Mutating a nanobody against a DUF3253 domain

The nanobody covered a largely helical surface of a DUF3253 domain-containing protein from Cyclobacteriaceae. This surface ran from the target's N-terminus along its first helix and across a nonpolar patch bordered by charged side chains. All structures and binding effects described here were computed, and none was measured.

Target sequence: MSVEVLRTAIMDFCRRRKKKTFCPSEVVRQLFPQDWELFMPDIREEMMQMYREGLIELTQKGNPIDPNQNPGGPVRISGLAKPK

Starting nanobody: QVQLVETGGGLVQPGGSLRLSCAASGFQLDRVLVGWARQVPGKGLEWVSYIIPDGFIYYQDSVKGRFTISRDNAKSTVYLQMNSLKPEDTAVYYCATISYVKGKRRLQYSWGQGTQVTVSS

Predicted complex (target, then binder):
């Protein structure tokens, strides 16, 4: 039995931030404030999966990210302009 | 040994209320993420609400304003107060906690046995 808490938290951030972007570290800092760095690989993996599924937008330095490649360095997450 | 035991489910009419309780043992309730997920017939498992160690609370949009999660650390108990219940809230509700295993960084889920909530006329 499994449901992904990271995915749930990302979608909740998107709803709360409306059109504003956020860093994936903000999500894990909220969920696991004392151990958030341990989950940076996990949240980055989940965000890329969600991006490839078309659930969220990802940008780096203001530009859309290639969904078929893993970005190097910081990225910004935001919700879709029009939810499906 | 981590144990989670849910109580408080049952049959209720639309518009009614139920209070679910989750008795927890084997860990400190304020050190982990703890919450409620539900298995809705014909749908997958979904998070309803959770509370994290620092007190931040998540609610699924469909329950905001109707459900309230709370944590009593002294009694090692998590509650879900469900008001204005609707037929679509019918589900098995599971208490759950999330931690990690040091060195593996894998999230570890622990689940109760579930309690049935049925909202029907």
């Amino acid at each position: 039995m499994s449901v992904e808490v990271l995915r749930t938290a990302i979608m909740d951030f998107c709803r709360r931030r409306k059109k504003k972007t956020f860093c994936p570290s903000e999500v894990v800092r909220q969920l696991f404030p004392q151990d958030w760095e341990l989950f940076m690989p996990d949240i980055r993996e989940e965000m890329m999966q969600m991006y490839r599924e078309g659930l969220i937008e990802l940008t780096q330095k203001g530009n859309p990210i290639d969904p078929n490649q893993n970005p190097g360095g910081p990225v910004r997450i935001s919700g879709l302009a029009k939810p499906k | 040994q981590v144990q989670l035991v849910e109580t408080g489910g049952g049959l209720v009419q639309p518009g009614g209320s139920l209070r679910l309780s989750c008795a927890a043992s084997g860990f400190q309730l304020d050190r982990v993420l703890v919450g409620w997920a539900r298995q809705v017939p014909g749908k997958g498992l979904e998070w309803v609400s959770y509370i994290i160690p620092d007190g931040f609370i998540y609610y699924q949009d469909s329950v905001k304003g109707r459900f309230t999660i709370s944590r009593d650390n002294a009694k090692s108990t998590v509650y879900l107060q469900m008001n204005s219940l609707k037929p679509e809230d019918t589900a098995v509700y599971y208490c759950a906690t999330i931690s990690y295993v040091k060195g593996k960084r894998r999230l570890q889920y622990s689940w109760g046995q579930g309690t049935q909530v049925t909202v029907s006329s």

Residues are numbered sequentially along each chain, without an antibody numbering scheme. At the start, the binder's framework met target M1, V3, T8 and R15. CDR2 lay against target V5, T8, D12, Q30 and L31, while CDR3 reached from V3 and V5 across to L38, F39 and D42. Each step mutated the best design so far, called the template.

In the first step, Y50M/L107Y was expected to weaken binding. In CDR2, binder Y50 had touched target V5 and L31, whereas methionine reached V5 and T8. In CDR3, tyrosine at 107 kept target F39 and exchanged F32 for V5, L6 and D42. Binder Y100 also lost its hydrogen bond to target D35. Neither mutation could be blamed alone, and the starting design remained the template.

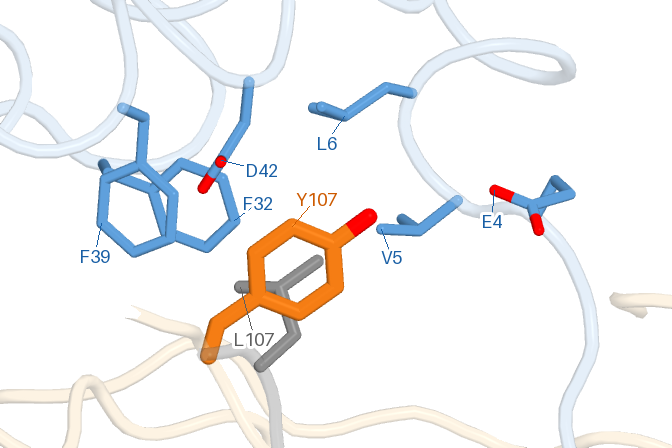
L107Y near target V5, L6, F32, F39 and D42, with the old side chain gray, the new one orange and target residues blue. Throughout, dashed lines are the polar contacts of just the one model drawn; the discussion ignores those that don't recur across predictions.

I98V, within CDR3, favored binding in the prediction and became the template. Both side chains rested against target V5. Valine keeps the branched, nonpolar character of isoleucine with one carbon fewer and may have fitted more easily, although the unchanged contact did not explain the gain.

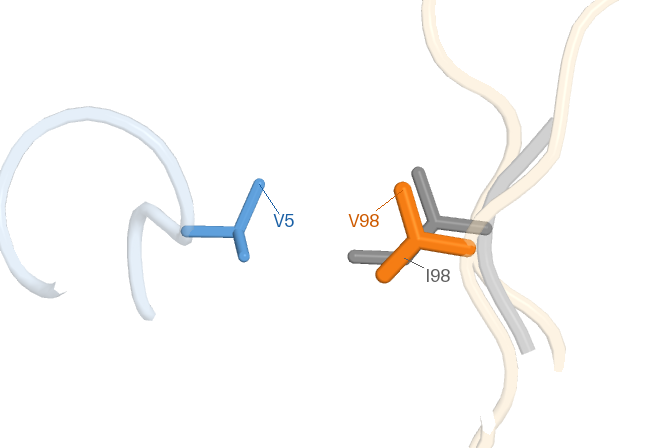
I98V beside target V5.

The computed outcome of I52T/Y58F, both in CDR2, was positive for binding. The smaller threonine kept target Q30 and added L31. Phenylalanine retained the tyrosine's contacts with target T8 and D12, suggesting that the ring sufficed there. In CDR1, binder R31 gained a hydrogen bond to target Q34, and binder L33 reached target V5. The mutations were carried forward together, their separate contributions unknown.

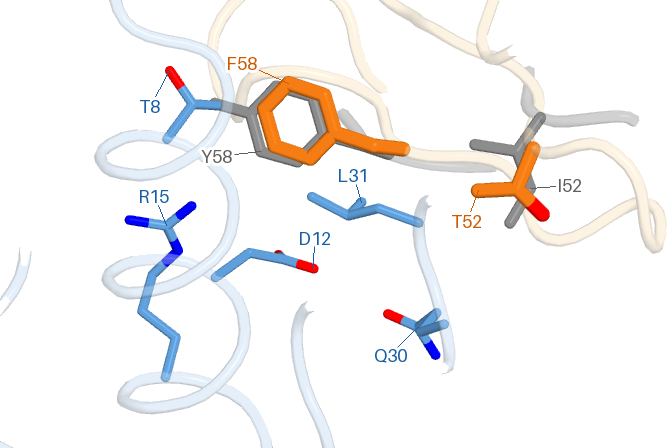
I52T/Y58F with target T8, D12, R15, Q30 and L31.

With Y50L/Y100R, predicted binding came out weaker than for the template. Leucine at 50 held target V5 but lost L31. In CDR3, Y100 had lain against target L38 and F39. Arginine kept F39, hydrogen-bonded to the L38 backbone and formed a salt bridge with D42, while binder R106 lost its bridges to target D42 and E45. The new polar contacts may not have repaid the lost packing, and the pair was dropped.

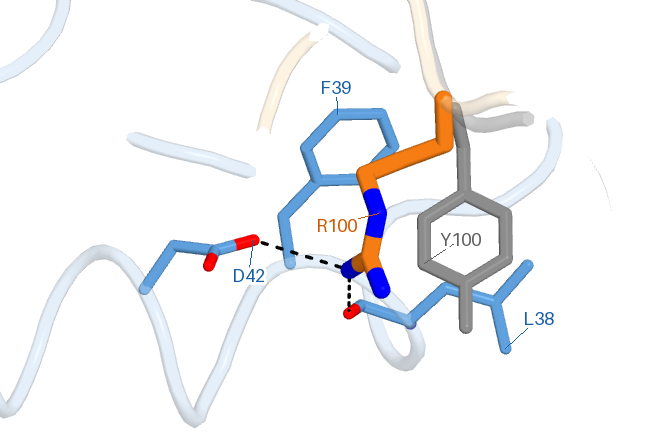
Y100R near target L38, F39 and D42.

When Q108H was introduced into CDR3, modelled binding stayed about the same. Neither glutamine nor histidine made a lasting contact with the target, which plausibly left little for the exchange to affect. The template was unchanged.

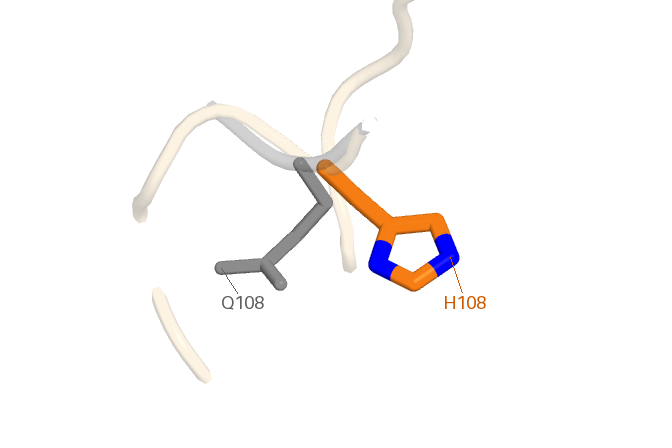
Q108H, with no target residue close enough to be drawn.

The R106L variant was predicted to bind on par with the template and was not kept. Leucine gave up the arginine's salt bridges to target D42 and E45 and only grazed F39, while binder Y100 regained its hydrogen bond to target D35. Either that compensated, or the bridges were worth little, as is common for charges exposed to water.

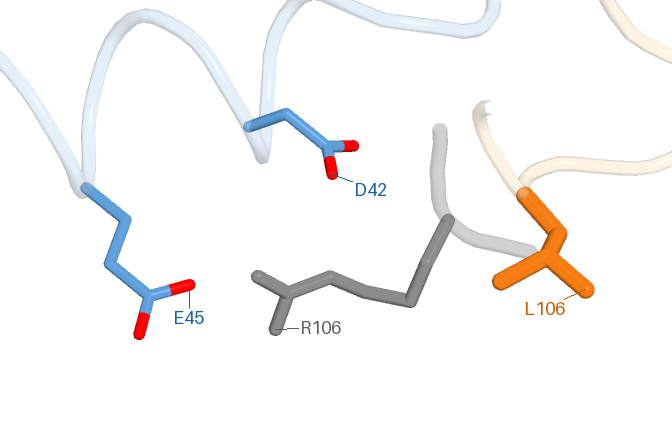
R106L near target D42 and E45.

Y100F was expected to leave binding as it was. Phenylalanine covered target L38 and F39 just as tyrosine had, so the hydroxyl appeared unnecessary against these nonpolar side chains. The template retained tyrosine.

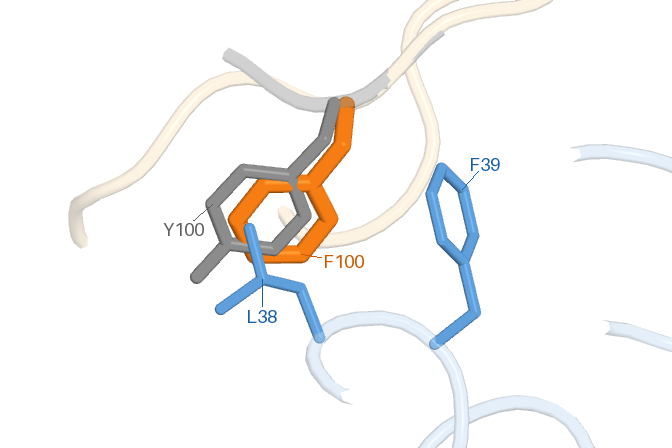
Y100F against target L38 and F39.

Y109T, in CDR3, had a neutral influence on predicted binding and was set aside. Tyrosine had touched target V5 and hydrogen-bonded to its backbone, whereas the short threonine had no persistent partner. The contacts did not explain why this loss was tolerated.

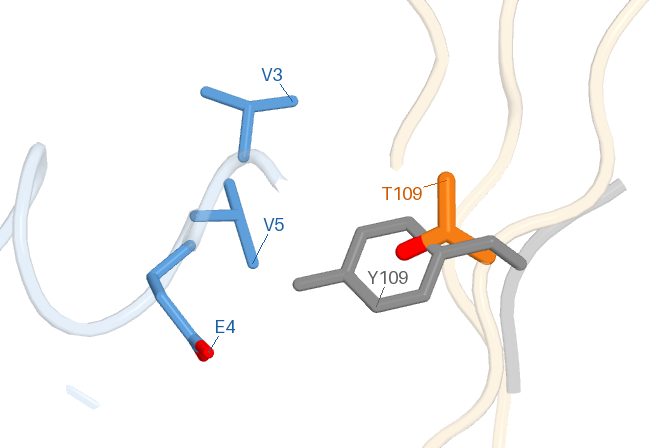
Y109T near target V3, E4 and V5.

The computed outcome of Y50P was strongly negative for binding, and it was rejected. Proline touched target V5 but could not replace the tyrosine's contact with L31, and binder F58 shifted from target T8 toward A9, Q30 and L31. Removing the large ring probably left a gap. Proline, which lacks a backbone amide hydrogen, may also have disturbed the binder's strand.

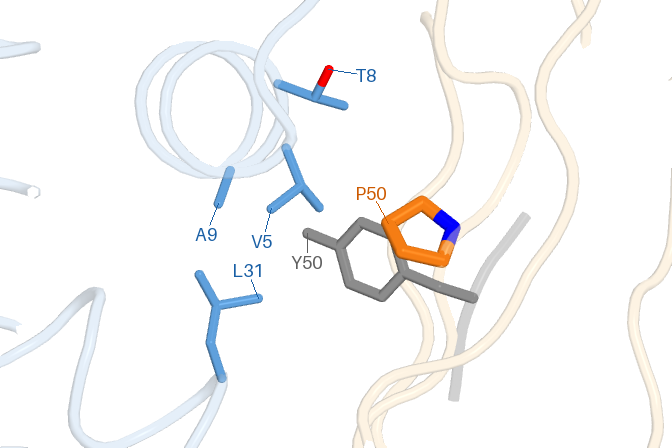
Y50P among target V5, T8, A9 and L31.

With R31G in CDR1, modelled binding came out about equal to that of the template, which stayed in place. Glycine abolished the arginine's hydrogen bond and packing with target Q34. That bond had also vanished in several neutral steps, so it seemed to contribute little.

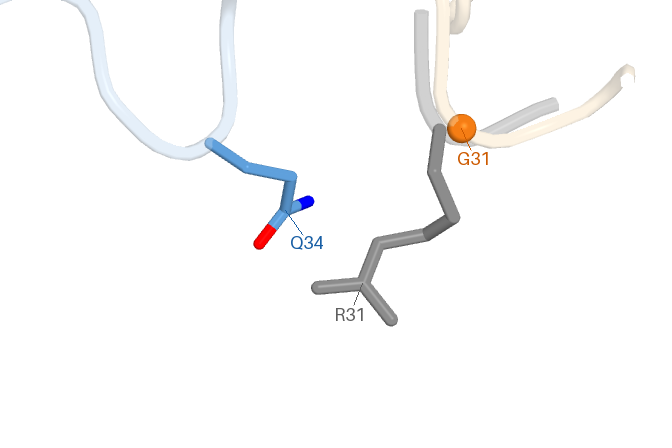
R31G near target Q34.

When P53F/R106I was introduced, predicted binding again changed little. In CDR2, phenylalanine kept the proline's contact with target P33 and added Q34. Isoleucine at 106 lost the salt bridges to target D42 and E45 and just brushed F39, while binder R31 traded target Q34 for a bridge to D35. Gains and losses may have cancelled, and neither mutation was kept.

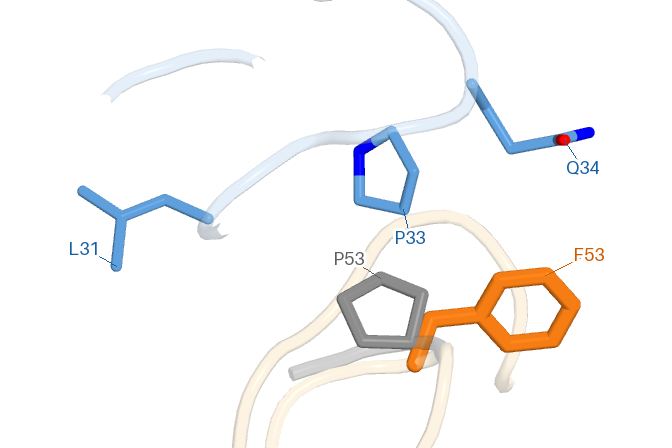
P53F beside target L31, P33 and Q34.

The P53S variant was also predicted to match the template and was not adopted. The small, polar serine made only glancing contact with target P33 and Q34. Together with the preceding step, this suggested that close packing against this target loop mattered little at binder position 53.

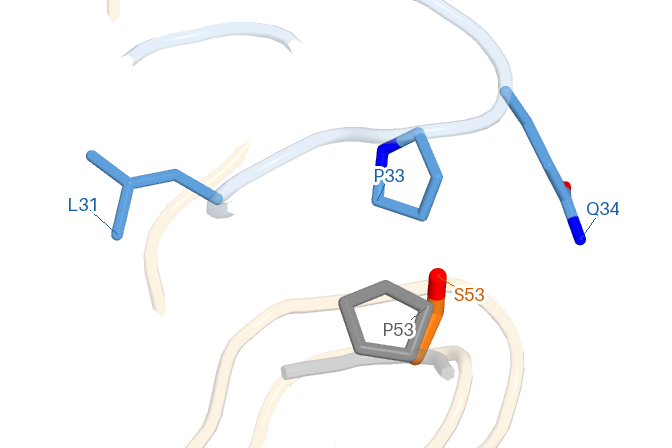
P53S beside target L31, P33 and Q34.

Y50Q was expected to weaken binding greatly and was discarded. Glutamine kept target V5 and added a hydrogen bond to its backbone, but lost L31, which binder F58 then touched. A flexible, polar side chain was apparently a poor substitute for a ring spanning these nonpolar residues. Because glutamine lacks proline's backbone constraint, the missing ring was the likelier common cause of both large losses.

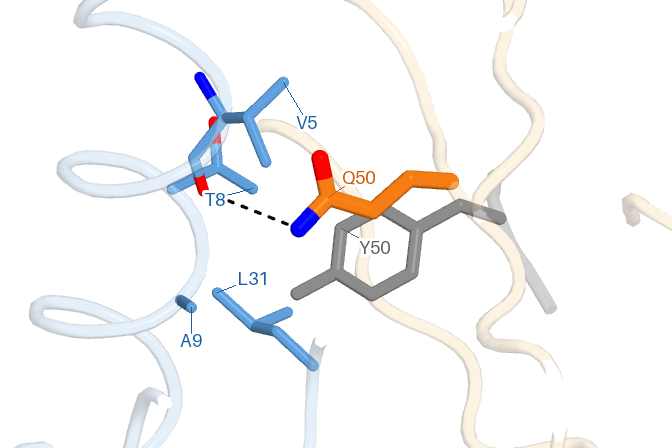
Y50Q among target V5, T8, A9 and L31.

V101S, within CDR3, favored binding in the model and became the template. Neither residue made a steady contact with the target, and binder R106 lost its salt bridge to target D42, so the contacts did not account for the gain. Serine may have better suited the loop's shape or its exposure to water.

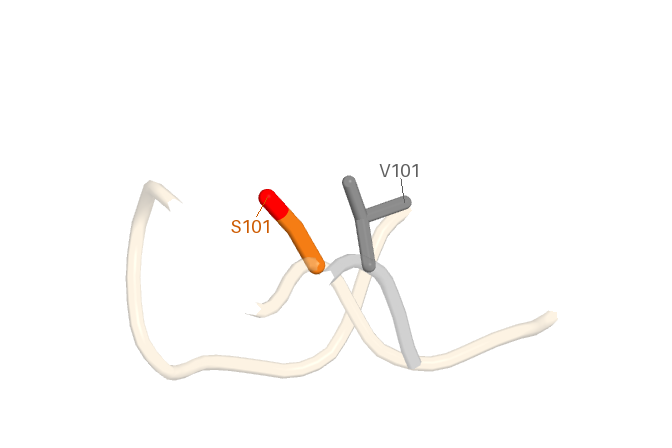
V101S, with no target residue close enough to be drawn.

The computed outcome of Y109I was flat for binding, and the template stood. Isoleucine gave up the tyrosine's packing and backbone hydrogen bond at target V5 and only skimmed V3. As with threonine, the result suggested that this tyrosine was dispensable.

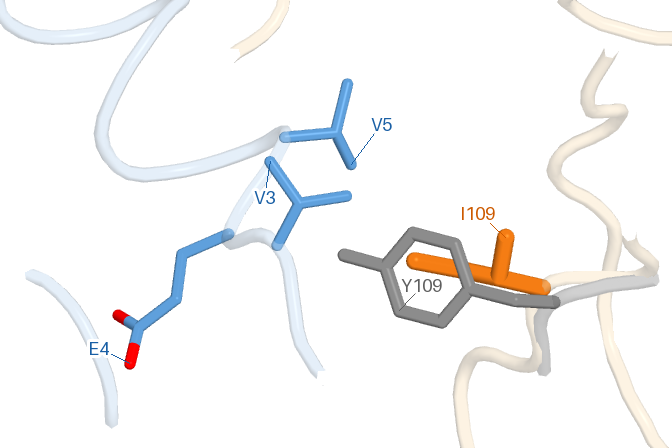
Y109I near target V3, E4 and V5.

With Y100W/R106N, predicted binding came out weaker than for the template. Tryptophan still lay against target L38 and F39. Asparagine lightly touched target F39 and D42, where arginine had by then only grazed D42, and binder L107 lost its contact with D42. The larger ring may have crowded the loop, since position 106 had tolerated other changes, but the mutations were not tested separately. Both were dropped.

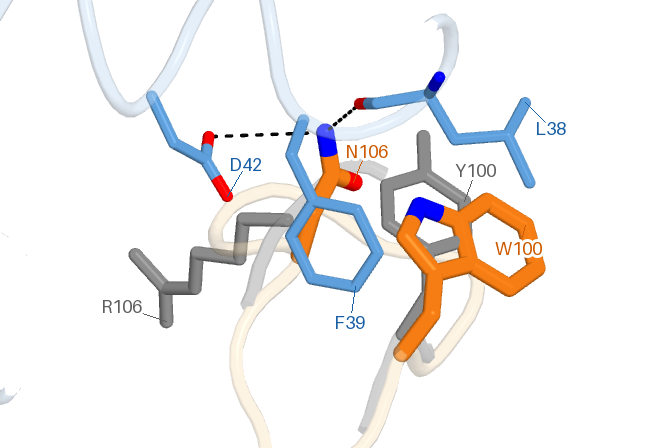
Y100W/R106N near target L38, F39 and D42.

The best design overall therefore carried I52T/Y58F/I98V/V101S. It was predicted to bind far better than the starting nanobody, and its interface was modelled with confidence.

Final nanobody: QVQLVETGGGLVQPGGSLRLSCAASGFQLDRVLVGWARQVPGKGLEWVSYITPDGFIFYQDSVKGRFTISRDNAKSTVYLQMNSLKPEDTAVYYCATVSYSKGKRRLQYSWGQGTQVTVSS

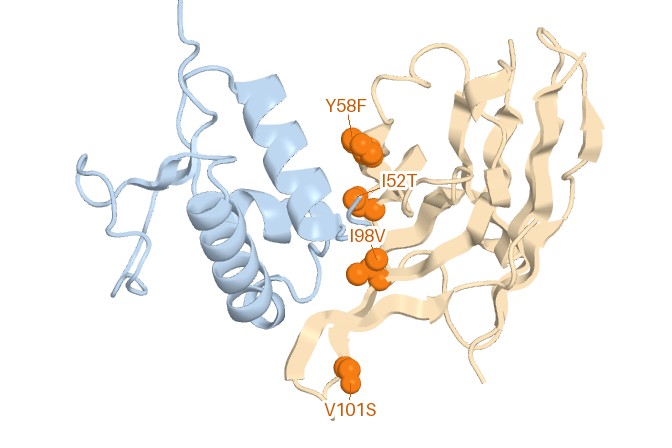
The final complex, with the target pale blue, the binder pale orange and the side chains that differ from the start shown as orange spheres.

Taken together, the predictions favored close nonpolar cover of target V5, L31 and F32, supplied by binder L33, Y50 and V98. Tyrosine at 50, spanning V5 and L31, was the clearest preference, as every variant that replaced it fared worse. Target L38 and F39 suited tyrosine or phenylalanine at binder position 100, with L107 alongside. The predictions also favored valine at 98, serine at 101, and threonine at 52 paired with phenylalanine at 58 against target T8 and D12. Binder L45, W47 and W111 covered target V3, and binder D61 paired with target R15, although these positions were never varied.

Binder positions 31, 53, 106, 108 and 109 tolerated substitution, and several of their hydrogen bonds and salt bridges could be lost at little predicted cost. The changes to avoid were proline or glutamine at 50 and, less certainly because they came with other mutations, methionine or leucine at 50, arginine or tryptophan at 100, tyrosine at 107, and asparagine at 106.